Study questions on a two-helix binder for an ESX-1 secretion-associated protein

The target is an ESX-1 secretion-associated protein from Streptosporangiaceae, possibly one domain of it. The binder is a minibinder of 81 residues.

Target sequence: MGQDIHVTSKTIADIQRNLREYVIPGLERLKTSVDSTDVPFPGFGTLGVVLIGKYDGIRDDVRAHATEAIDTIEKWIDALETVKKNWRAAEDASTVVYQ
Starting binder sequence: DLKFFLLRFLYSMKRSTKDRFSDFIKDGKKEVDDGDDGDGDDDDDDDEKKAAKKLLKQFEDKIEKIIDVIDEIIEIVKKLL

Here is the predicted structure of the unmutated complex.
Amino acid sequence: MGQDIHVTSKTIADIQRNLREYVIPGLERLKTSVDSTDVPFPGFGTLGVVLIGKYDGIRDDVRAHATEAIDTIEKWIDALETVKKNWRAAEDASTVVYQ
Amino acid sequence: DLKFFLLRFLYSMKRSTKDRFSDFIKDGKKEVDDGDDGDGDDDDDDDEKKAAKKLLKQFEDKIEKIIDVIDEIIEIVKKLL
Repeated sequence: MGQDIHVTSKTIADIQRNLREYVIPGLERLKTSVDSTDVPFPGFGTLGVVLIGKYDGIRDDVRAHATEAIDTIEKWIDALETVKKNWRAAEDASTVVYQ
Repeated sequence: DLKFFLLRFLYSMKRSTKDRFSDFIKDGKKEVDDGDDGDGDDDDDDDEKKAAKKLLKQFEDKIEKIIDVIDEIIEIVKKLL
């Protein structure tokens, strides 16, 4: 009676959980990996400073893209909350009006 | 379509990252070569060139680590969404 309705809402909740527990932590791991690729300061004169500066710029962009993705996914999780509530309301209405 | 949008975004980020790092390595090698007098009458220049080549190799190794993590995330999205 309520089992099919809960499975539908559970599917949305499962998607939210996969985003929170697997996709976002993967993107956080990307940011951590970028931080762990720091190359120790130059004892390499002028050429080393130029190379490290360019390298750091690219790393900054990767980090920014990962952050943008996380922010976007968090907005999707919030939107899915609304969809989940609408599904639950429809499921509850179908149960009450069960014809 | 969350899966399709995420995969498109992740593949775009991977391609952009690979292209930018490839250009960085190419430019870095060019700057090392431009510093080469070809005469070598100063051994300190050879040591700096050698250190710069080691630095570029370190960058390549760390770049690959970053790309590998992007690939991991792509696989997570393919499997879980």

Everything here is computed: a model predicts the structures, and its scoring of the interface supplies every verdict on binding, so nothing has been measured.

The site lies mostly on target helices. It is largely greasy, with L19, V23, L27, L30, V34, L47, L51 and I58, and it has aromatic residues at Y22, Y55 and W76. Charged residues, among them R29, K54 and D61, sit around it, and a loop adds V39 and F44. The binder lays two helices against this surface, joined by a very acidic loop. Each round changes the working design, which is replaced only when a variant is predicted to bind better.

Q: Round 1 makes the change L56->I. L56 is on the binder's second helix and rests on the target's L51. Is predicted complex formation with the target favoured or disfavoured by L56->I?

A: Neither; predicted formation is about unaffected, and the working design stays. I56 only grazes L51, while binder I76 gains the target's V23 and L81 gains I15. Leucine and isoleucine are equally greasy and equal in size, which probably explains the small effect.

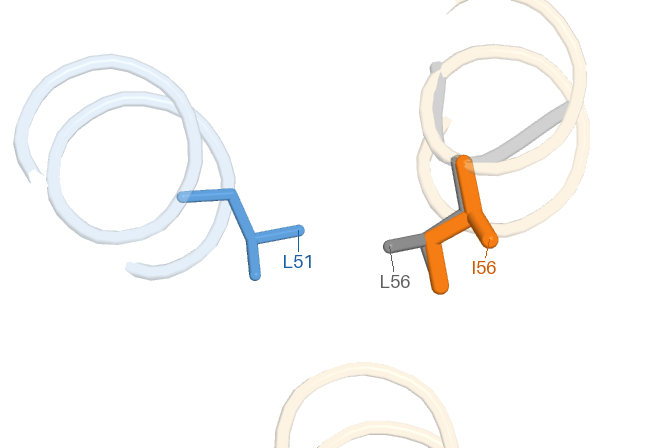
Close-up of L56->I with the target's L51: old side chain gray, new one orange, target blue. In every panel, a dashed line is a polar contact in that particular model; the description keeps to bonds found in a majority of the models.

Q: Round 2 joins I66->H/I73->W, both on the second helix. I66 touches the target's V34 and T37; I73 sits among G26, L27 and L30. If the pair were adopted, would it be worth keeping for binding purposes?

A: No, predicted binding declines, and the pair is dropped. The model can't place either new side chain reliably, so there are no new contacts to read. Histidine is more polar than isoleucine and tryptophan much larger, so either could suit its spot poorly; the round can't say which matters.

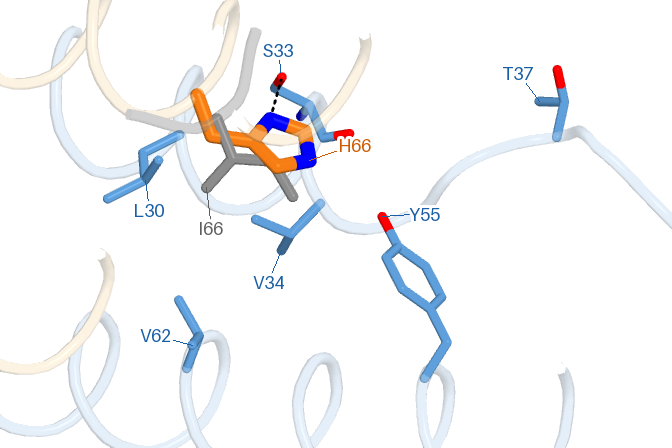
Close-up of I66->H with the target's L30, S33, V34, T37, Y55 and V62.

Q: Round 3 is A52->V/K62->S/I73->L. On the target, A52 touches L47, K62 touches T37 and V39, and I73 touches G26, L27 and L30. Is predicted binding gained or reduced with this trio?

A: Reduced, so the working design stands. Yet V52 still meets L47, L73 keeps all three of its partners, and S62 reaches T37 and hydrogen-bonds to Y55. The losses are at neighbours: binder F21 leaves Y55, L55 leaves L51 and V77 leaves V23. They may contribute, but the contacts don't single out a culprit.

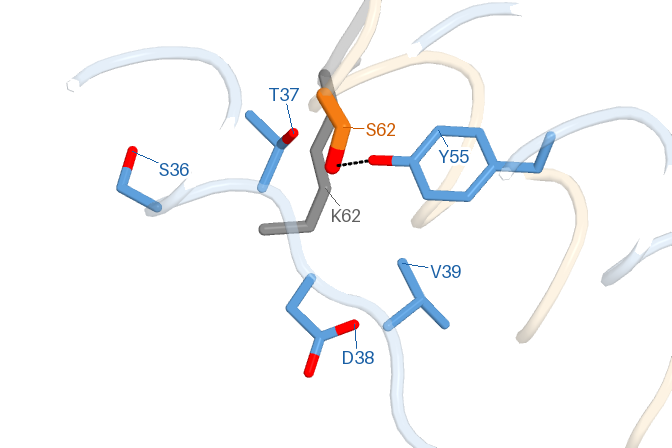
Close-up of K62->S with the target's S36, T37, D38, V39 and Y55.

Q: Round 4 is L6->V/L10->K/I63->Y. L6, on the first helix, touches the target's I73 and W76. L10 comes only marginally near L27, and I63, on the second helix, only marginally near Y55. Classify the predicted effect on binding as increased, decreased or unchanged.

A: Decreased, and by a large margin; none of the three is kept. None of the new side chains has a position the model trusts. A charged lysine close to greasy L27 is one plausible problem, but the three changes can't be told apart.

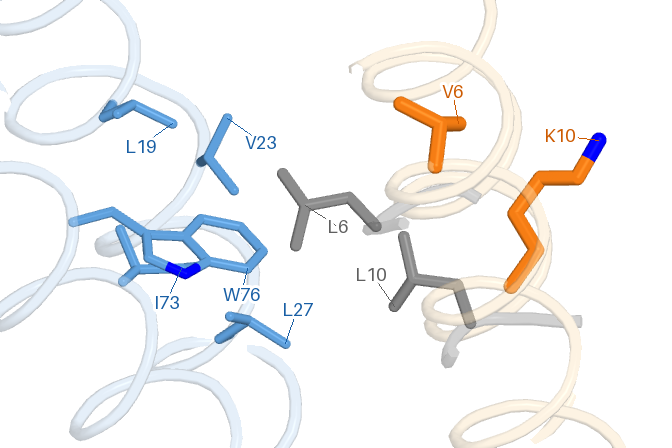
Close-up of L6->V/L10->K, laid onto the earlier design's pose, with the target's L19, V23, L27, I73 and W76.

Q: Round 5 makes one change, F5->A. F5 is on the first helix and lies against the target's W76. Does the variant show enhanced predicted affinity over the working design?

A: Yes, enhanced, and A5 is carried forward. The small alanine still touches W76. Elsewhere, binder L55 gains the target's G48 and I66 loses T37. Perhaps the phenylalanine was bulkier than this spot needs, though the contacts alone don't prove it.

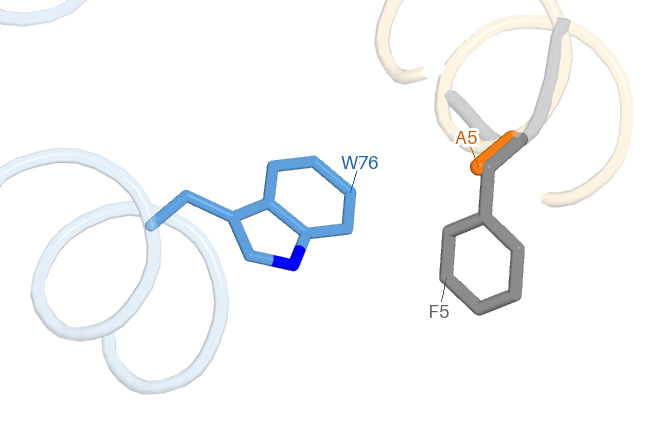
Close-up of F5->A with the target's W76.

Q: Round 6 is E31->D/I66->A. In the working design, E31 on the first helix touches the target's L47, and I66 on the second touches S33 and V34. Claim: this variant is predicted to be a better binder than the working design. Agree or disagree?

A: Agree, it is predicted to bind better, and both changes are carried forward. D31 forms a salt bridge with the target's K54, a natural pairing of opposite charges. A66 makes only light contact with L30, S33 and V34. Binder E48 gains F44, L55 gains V39 and L56 gains L51. The credit is shared, since neither change is tested alone here.

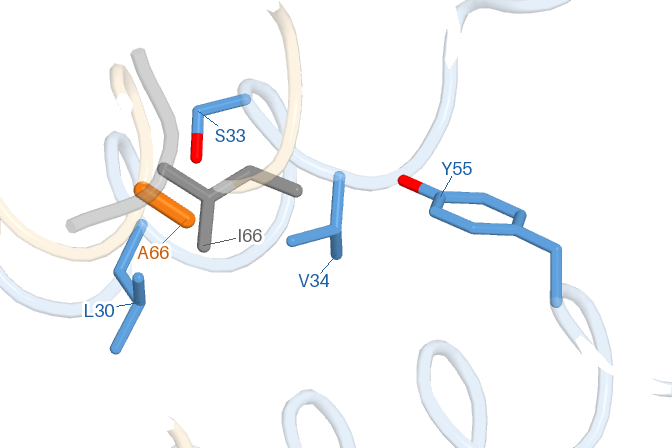
Close-up of I66->A with the target's L30, S33, V34 and Y55.

Q: Round 7 is L80->V, near the end of the second helix. L80 touches the target's N18 and Y22, and its backbone hydrogen-bonds to N18. Is predicted complex formation favoured or disfavoured by L80->V?

A: Neither; it is predicted to be about the same, and L80 stays for now. V80 loses Y22 but keeps N18, including the hydrogen bond. That bond comes from the binder's backbone, so it can survive a change of side chain, which may be why so little shifts.

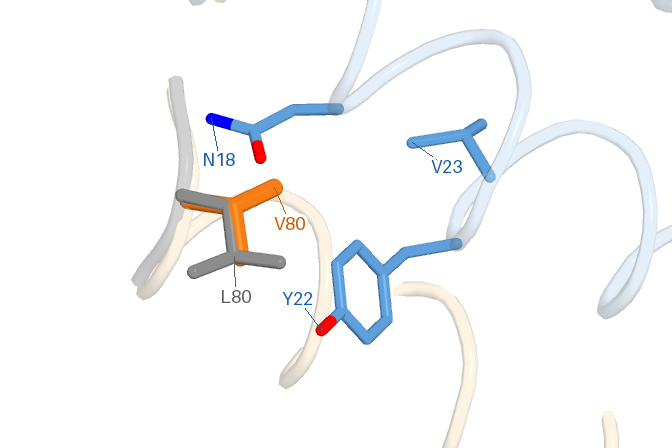
Close-up of L80->V with the target's N18, Y22 and V23.

Q: Round 8 is D27->Q/L55->F/I63->D. D27 is only marginally near the target's K54. L55 touches V39, F44, G48 and I52, and I63 touches Y55. If the trio were adopted, would it be worth keeping for binding purposes?

A: No, predicted binding falls far below the working design, which is kept. F55 trades F44 and G48 for P42 and L51, Q27 stays marginal, and D63 holds no steady contact. Replacing a greasy side chain with an acid beside Y55 is a likely part of the cost, but the round doesn't isolate it.

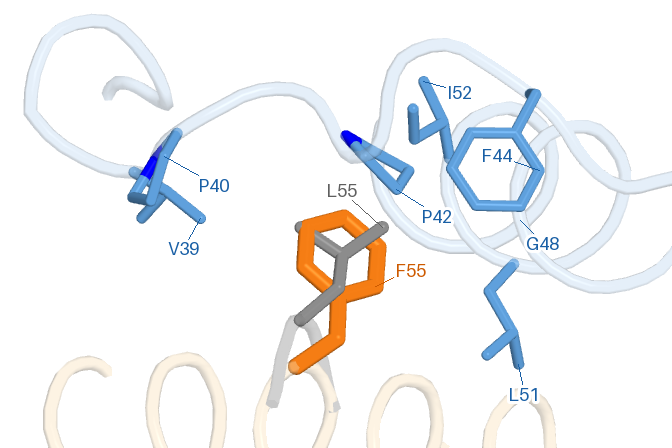
Close-up of L55->F with the target's V39, P40, P42, F44, G48, L51 and I52.

Q: Round 9 is V32->L/V77->Y. V32, on the first helix, is only marginally near the target's L47; V77, on the second, touches V23. Is predicted binding gained or reduced?

A: Reduced, and greatly; neither change is kept. L32 now touches L47, but Y77 has only slight contact with V23. Binder E48 loses its hydrogen bond to the backbone of T46, and L80 loses its backbone bond to N18. Tyrosine may be too large for the place valine held, though V32->L can't be ruled out.

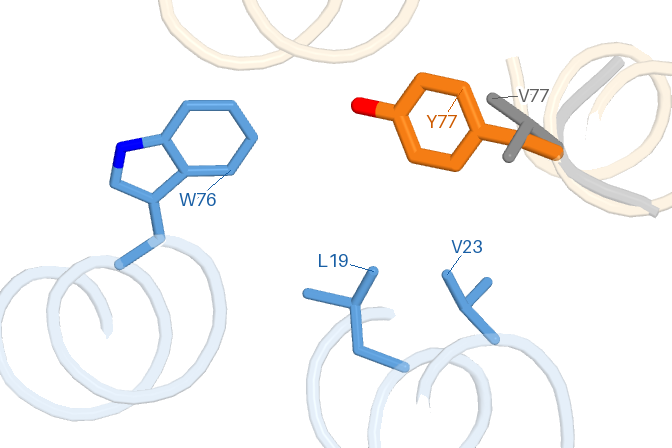
Close-up of V77->Y with the target's L19, V23 and W76.

Q: Round 10 is S16->K, on the first helix. S16 is only marginally near the target's D61. Classify the predicted effect on binding as increased, decreased or unchanged.

A: Unchanged, near enough, so S16 remains. K16 could in principle pair with acidic D61, but the model shows no salt bridge, only a slight approach to H65. An unpaired charge may explain the lack of gain.

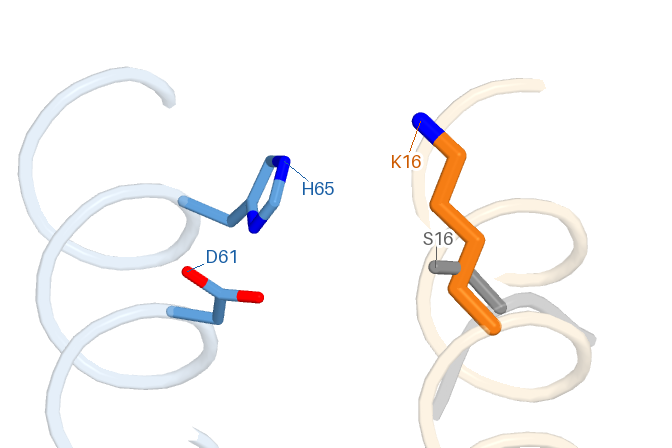
Close-up of S16->K with the target's D61 and H65.

Q: Round 11 is E48->R/I73->A, both on the second helix. E48 touches the target's F44, G45 and L47, and its side chain hydrogen-bonds to the backbone of T46 and L47. I73 touches G26 and L27. Does the variant show enhanced predicted affinity?

A: No, greatly diminished, and the working design stays. R48 loses those hydrogen bonds and is left with faint contact to G43, F44 and G45. A73 has no steady contact, probably because alanine is too short to replace isoleucine. Both sites lose something, so the blame can't be divided.

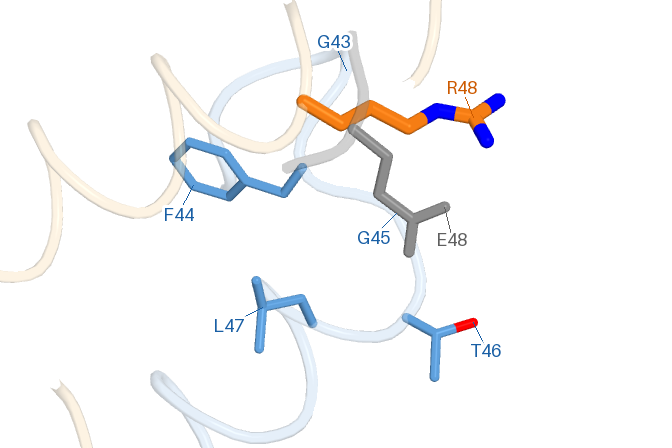
Close-up of E48->R with the target's G43, F44, G45, T46 and L47.

Q: Round 12 is L6->P/L55->I. L6 touches the target's I73 and W76; L55 touches V39, F44, G48 and I52. Claim: this variant is predicted to be a better binder than the working design. Agree or disagree?

A: Disagree; it is predicted to bind worse, and L6 and L55 stay. P6 keeps W76 but loses I73. I55 keeps V39 and adds P42 but loses the other three. Binder A5 also leaves W76, and F9 leaves H65. Proline generally fits poorly within a helix, which may matter here, but L55->I could share the cost.

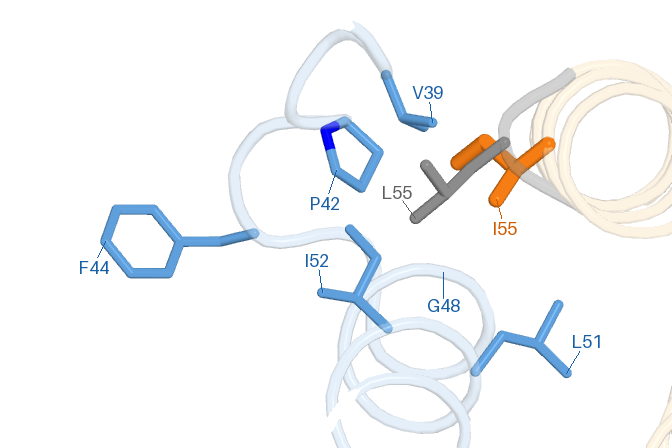
Close-up of L55->I with the target's V39, P42, F44, G48, L51 and I52.

Q: Round 13 is S16->R/V32->I/L80->V. S16 is marginally near the target's D61 and V32 marginally near L47. L80 touches N18 and Y22 and bonds to N18 through its backbone. Is predicted complex formation favoured or disfavoured?

A: Favoured, and all three changes are carried forward. R16 forms a salt bridge with D61 and touches H65. I32 has no steady contact, and V80 keeps N18 while losing Y22. L80->V made little difference alone in round 7, so the new charge pair is the likelier source of the gain, but V32->I is not tested separately.

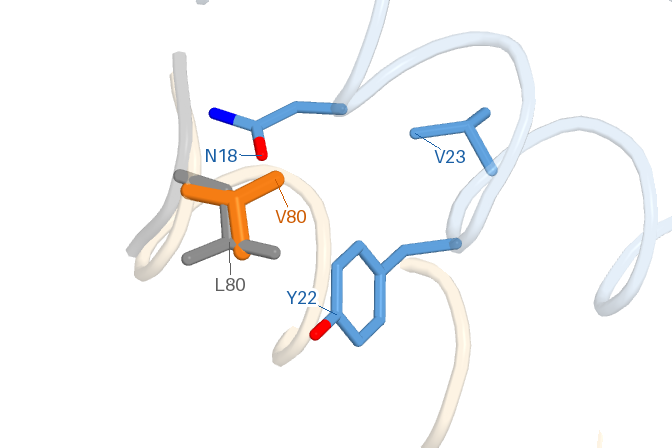
Close-up of L80->V with the target's N18, Y22 and V23.

Q: Round 14 is F21->R, on the first helix. In the working design F21 has no steady contact with the target. If the change were adopted, would it be worth keeping for binding purposes?

A: Yes, predicted binding improves, and R21 is carried forward. R21 has no steady contact either, and binder F59 even loses the target's L51, so the contacts don't explain the gain. One possibility is that a charged side chain suits a position away from the target better than a greasy one.

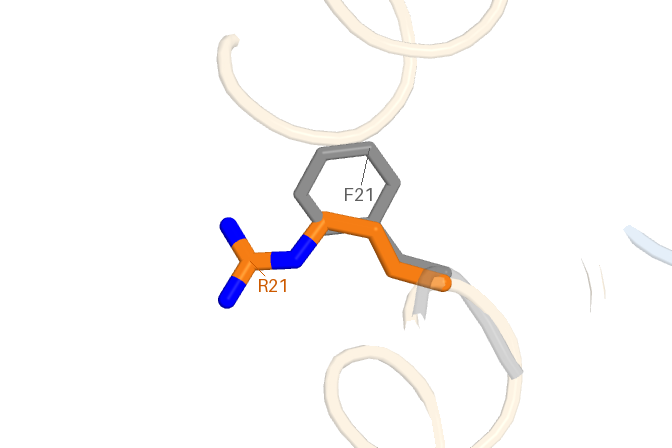
Close-up of F21->R, where no target residue is close enough to be drawn.

Q: Round 15 is F59->Y, on the second helix. F59 touches the target's I52 and Y55. Is predicted binding gained or reduced?

A: Neither; it is predicted to be about the same, and F59 stays. Y59 meets the same two residues, though binder L55 loses F44 and G48. The two side chains share an aromatic ring and differ by one hydroxyl, which fits the small effect.

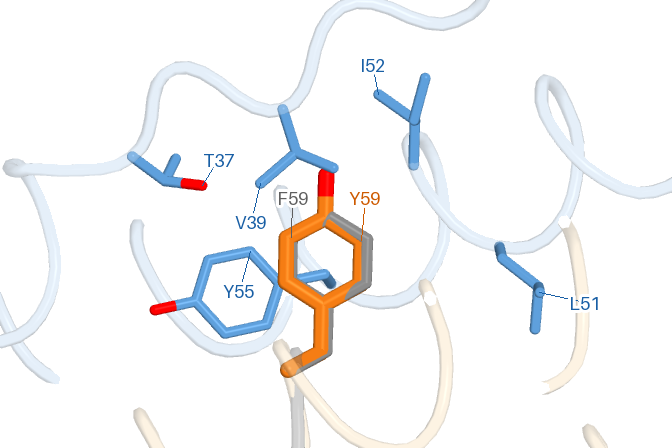
Close-up of F59->Y with the target's T37, V39, L51, I52 and Y55.

Q: Round 16 is A66->I, which restores the starting residue at this position. A66 makes only light contact with the target's L30, S33 and V34. Classify the predicted effect on binding as increased, decreased or unchanged.

A: Decreased, so A66 stays. I66 makes firmer contact with V34, but binder L2 loses L19, M13 loses H65 and I63 loses I58. The larger side chain may cost more around it than it gains.

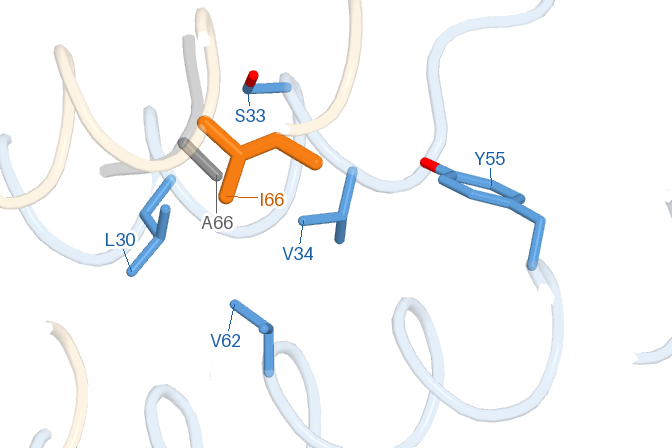
Close-up of A66->I with the target's L30, S33, V34, Y55 and V62.

Q: Round 17 is D42->S/Q58->A. D42, in the binder's loop, has no steady contact; Q58, on the second helix, is only marginally near the target's V39. Does the variant show enhanced predicted affinity?

A: No, comparable, and the working design is unchanged. S42 still touches nothing and A58 is still marginal to V39. Neither position does much at the interface, which probably accounts for the result.

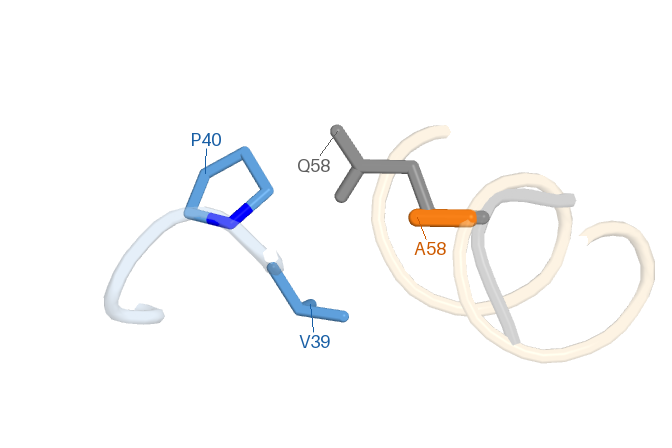
Close-up of Q58->A with the target's V39 and P40.

Q: Round 18 is F24->L/D27->E/A52->G. F24 touches the target's K54, Y55 and I58, D27 is marginally near K54, and A52 touches L47. Claim: this variant is predicted to be a better binder than the working design. Agree or disagree?

A: Disagree; it is predicted to be about equal, and none of the changes is kept. L24 loses Y55, E27 gains a salt bridge with K54, and G52 barely reaches L47 and L51. Gains and losses may cancel, but the round can't show that.

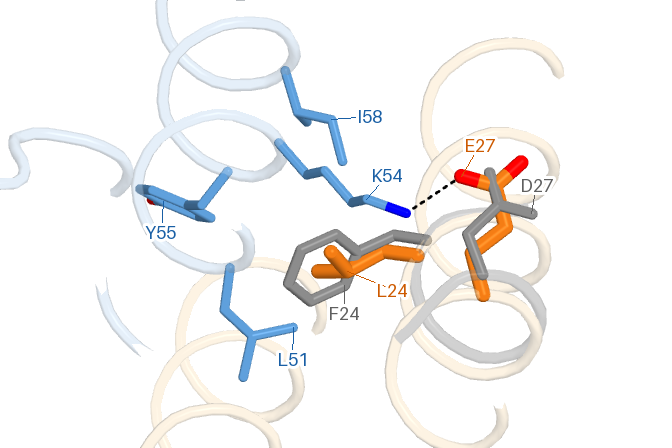
Close-up of F24->L/D27->E with the target's L51, K54, Y55 and I58.

Q: Round 19 is L2->M/G35->V/A52->G. L2 touches the target's L19 and W76, G35 is marginally near L47, and A52 touches L47. Is predicted complex formation favoured or disfavoured?

A: Neither; it is predicted to be about unaffected, and the working design stands. M2 keeps W76 and swaps L19 for L80. V35 now touches L47 while G52 nearly lets go of it, so the contacts are largely traded.

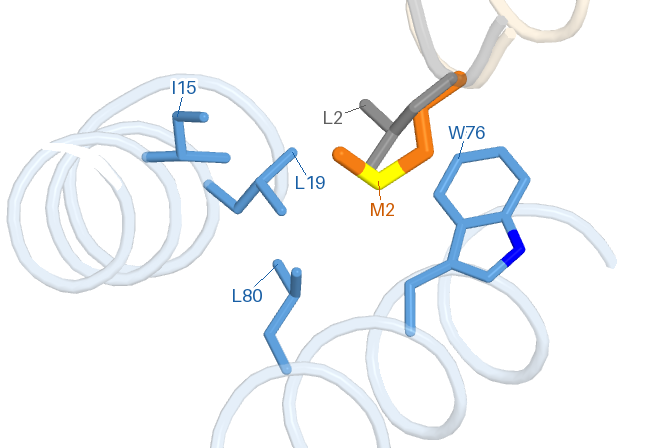
Close-up of L2->M with the target's I15, L19, W76 and L80.

The best design overall is therefore the one from round 14. It carries F5->A, S16->R, F21->R, E31->D, V32->I, I66->A and L80->V, and it is predicted to bind far better than the start.

Final binder sequence: DLKFALLRFLYSMKRRTKDRRSDFIKDGKKDIDDGDDGDGDDDDDDDEKKAAKKLLKQFEDKIEKAIDVIDEIIEIVKKVL

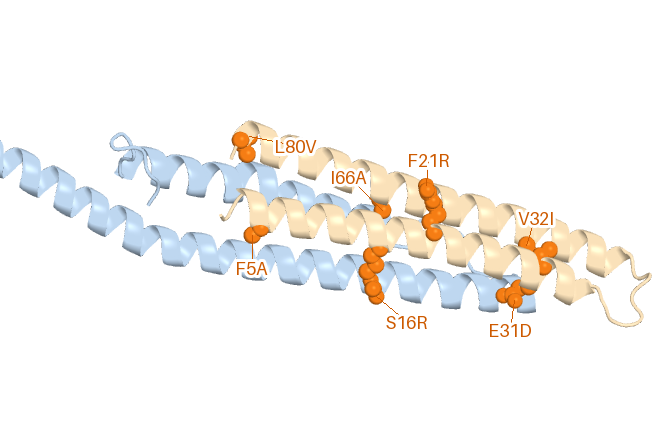
The whole final complex, target pale blue and binder pale orange, with the side chains that differ from the start as orange spheres.

What does this target want from a binder? The predictions favor greasy side chains along both helices. On the first, L6 meets the target's I73 and W76, F9 meets H65 and A69, and M13 meets L30 and H65. On the second, L55, L56 and F59 cover the stretch from F44 to Y55, while I73 and V77 reach G26, L27, L30 and V23. Every change tried at 6, 55, 73 or 77 came in a losing round, but always with partners, so the case for each residue is suggestive rather than settled. Some swaps are tolerated: isoleucine at 56 and tyrosine at 59 cost little alone.

Size matters too. Alanine is favored at 5, against W76, and at 66, where restoring isoleucine alone lowers predicted binding.

Charge seems to help where it finds a partner: R16 and R20 with the target's D61, D31 with K54. Lysine at 16 formed no such pair and gained nothing. At 48, glutamate bonds to the backbone of T46 and L47, and arginine lost those bonds in a much weaker variant.

The predictions advise against an acid at 63 beside Y55, proline at 6, and tyrosine at 77, each with the doubt that comes from combined changes. Away from the target, arginine at 21 is favored over phenylalanine, though no contact explains why.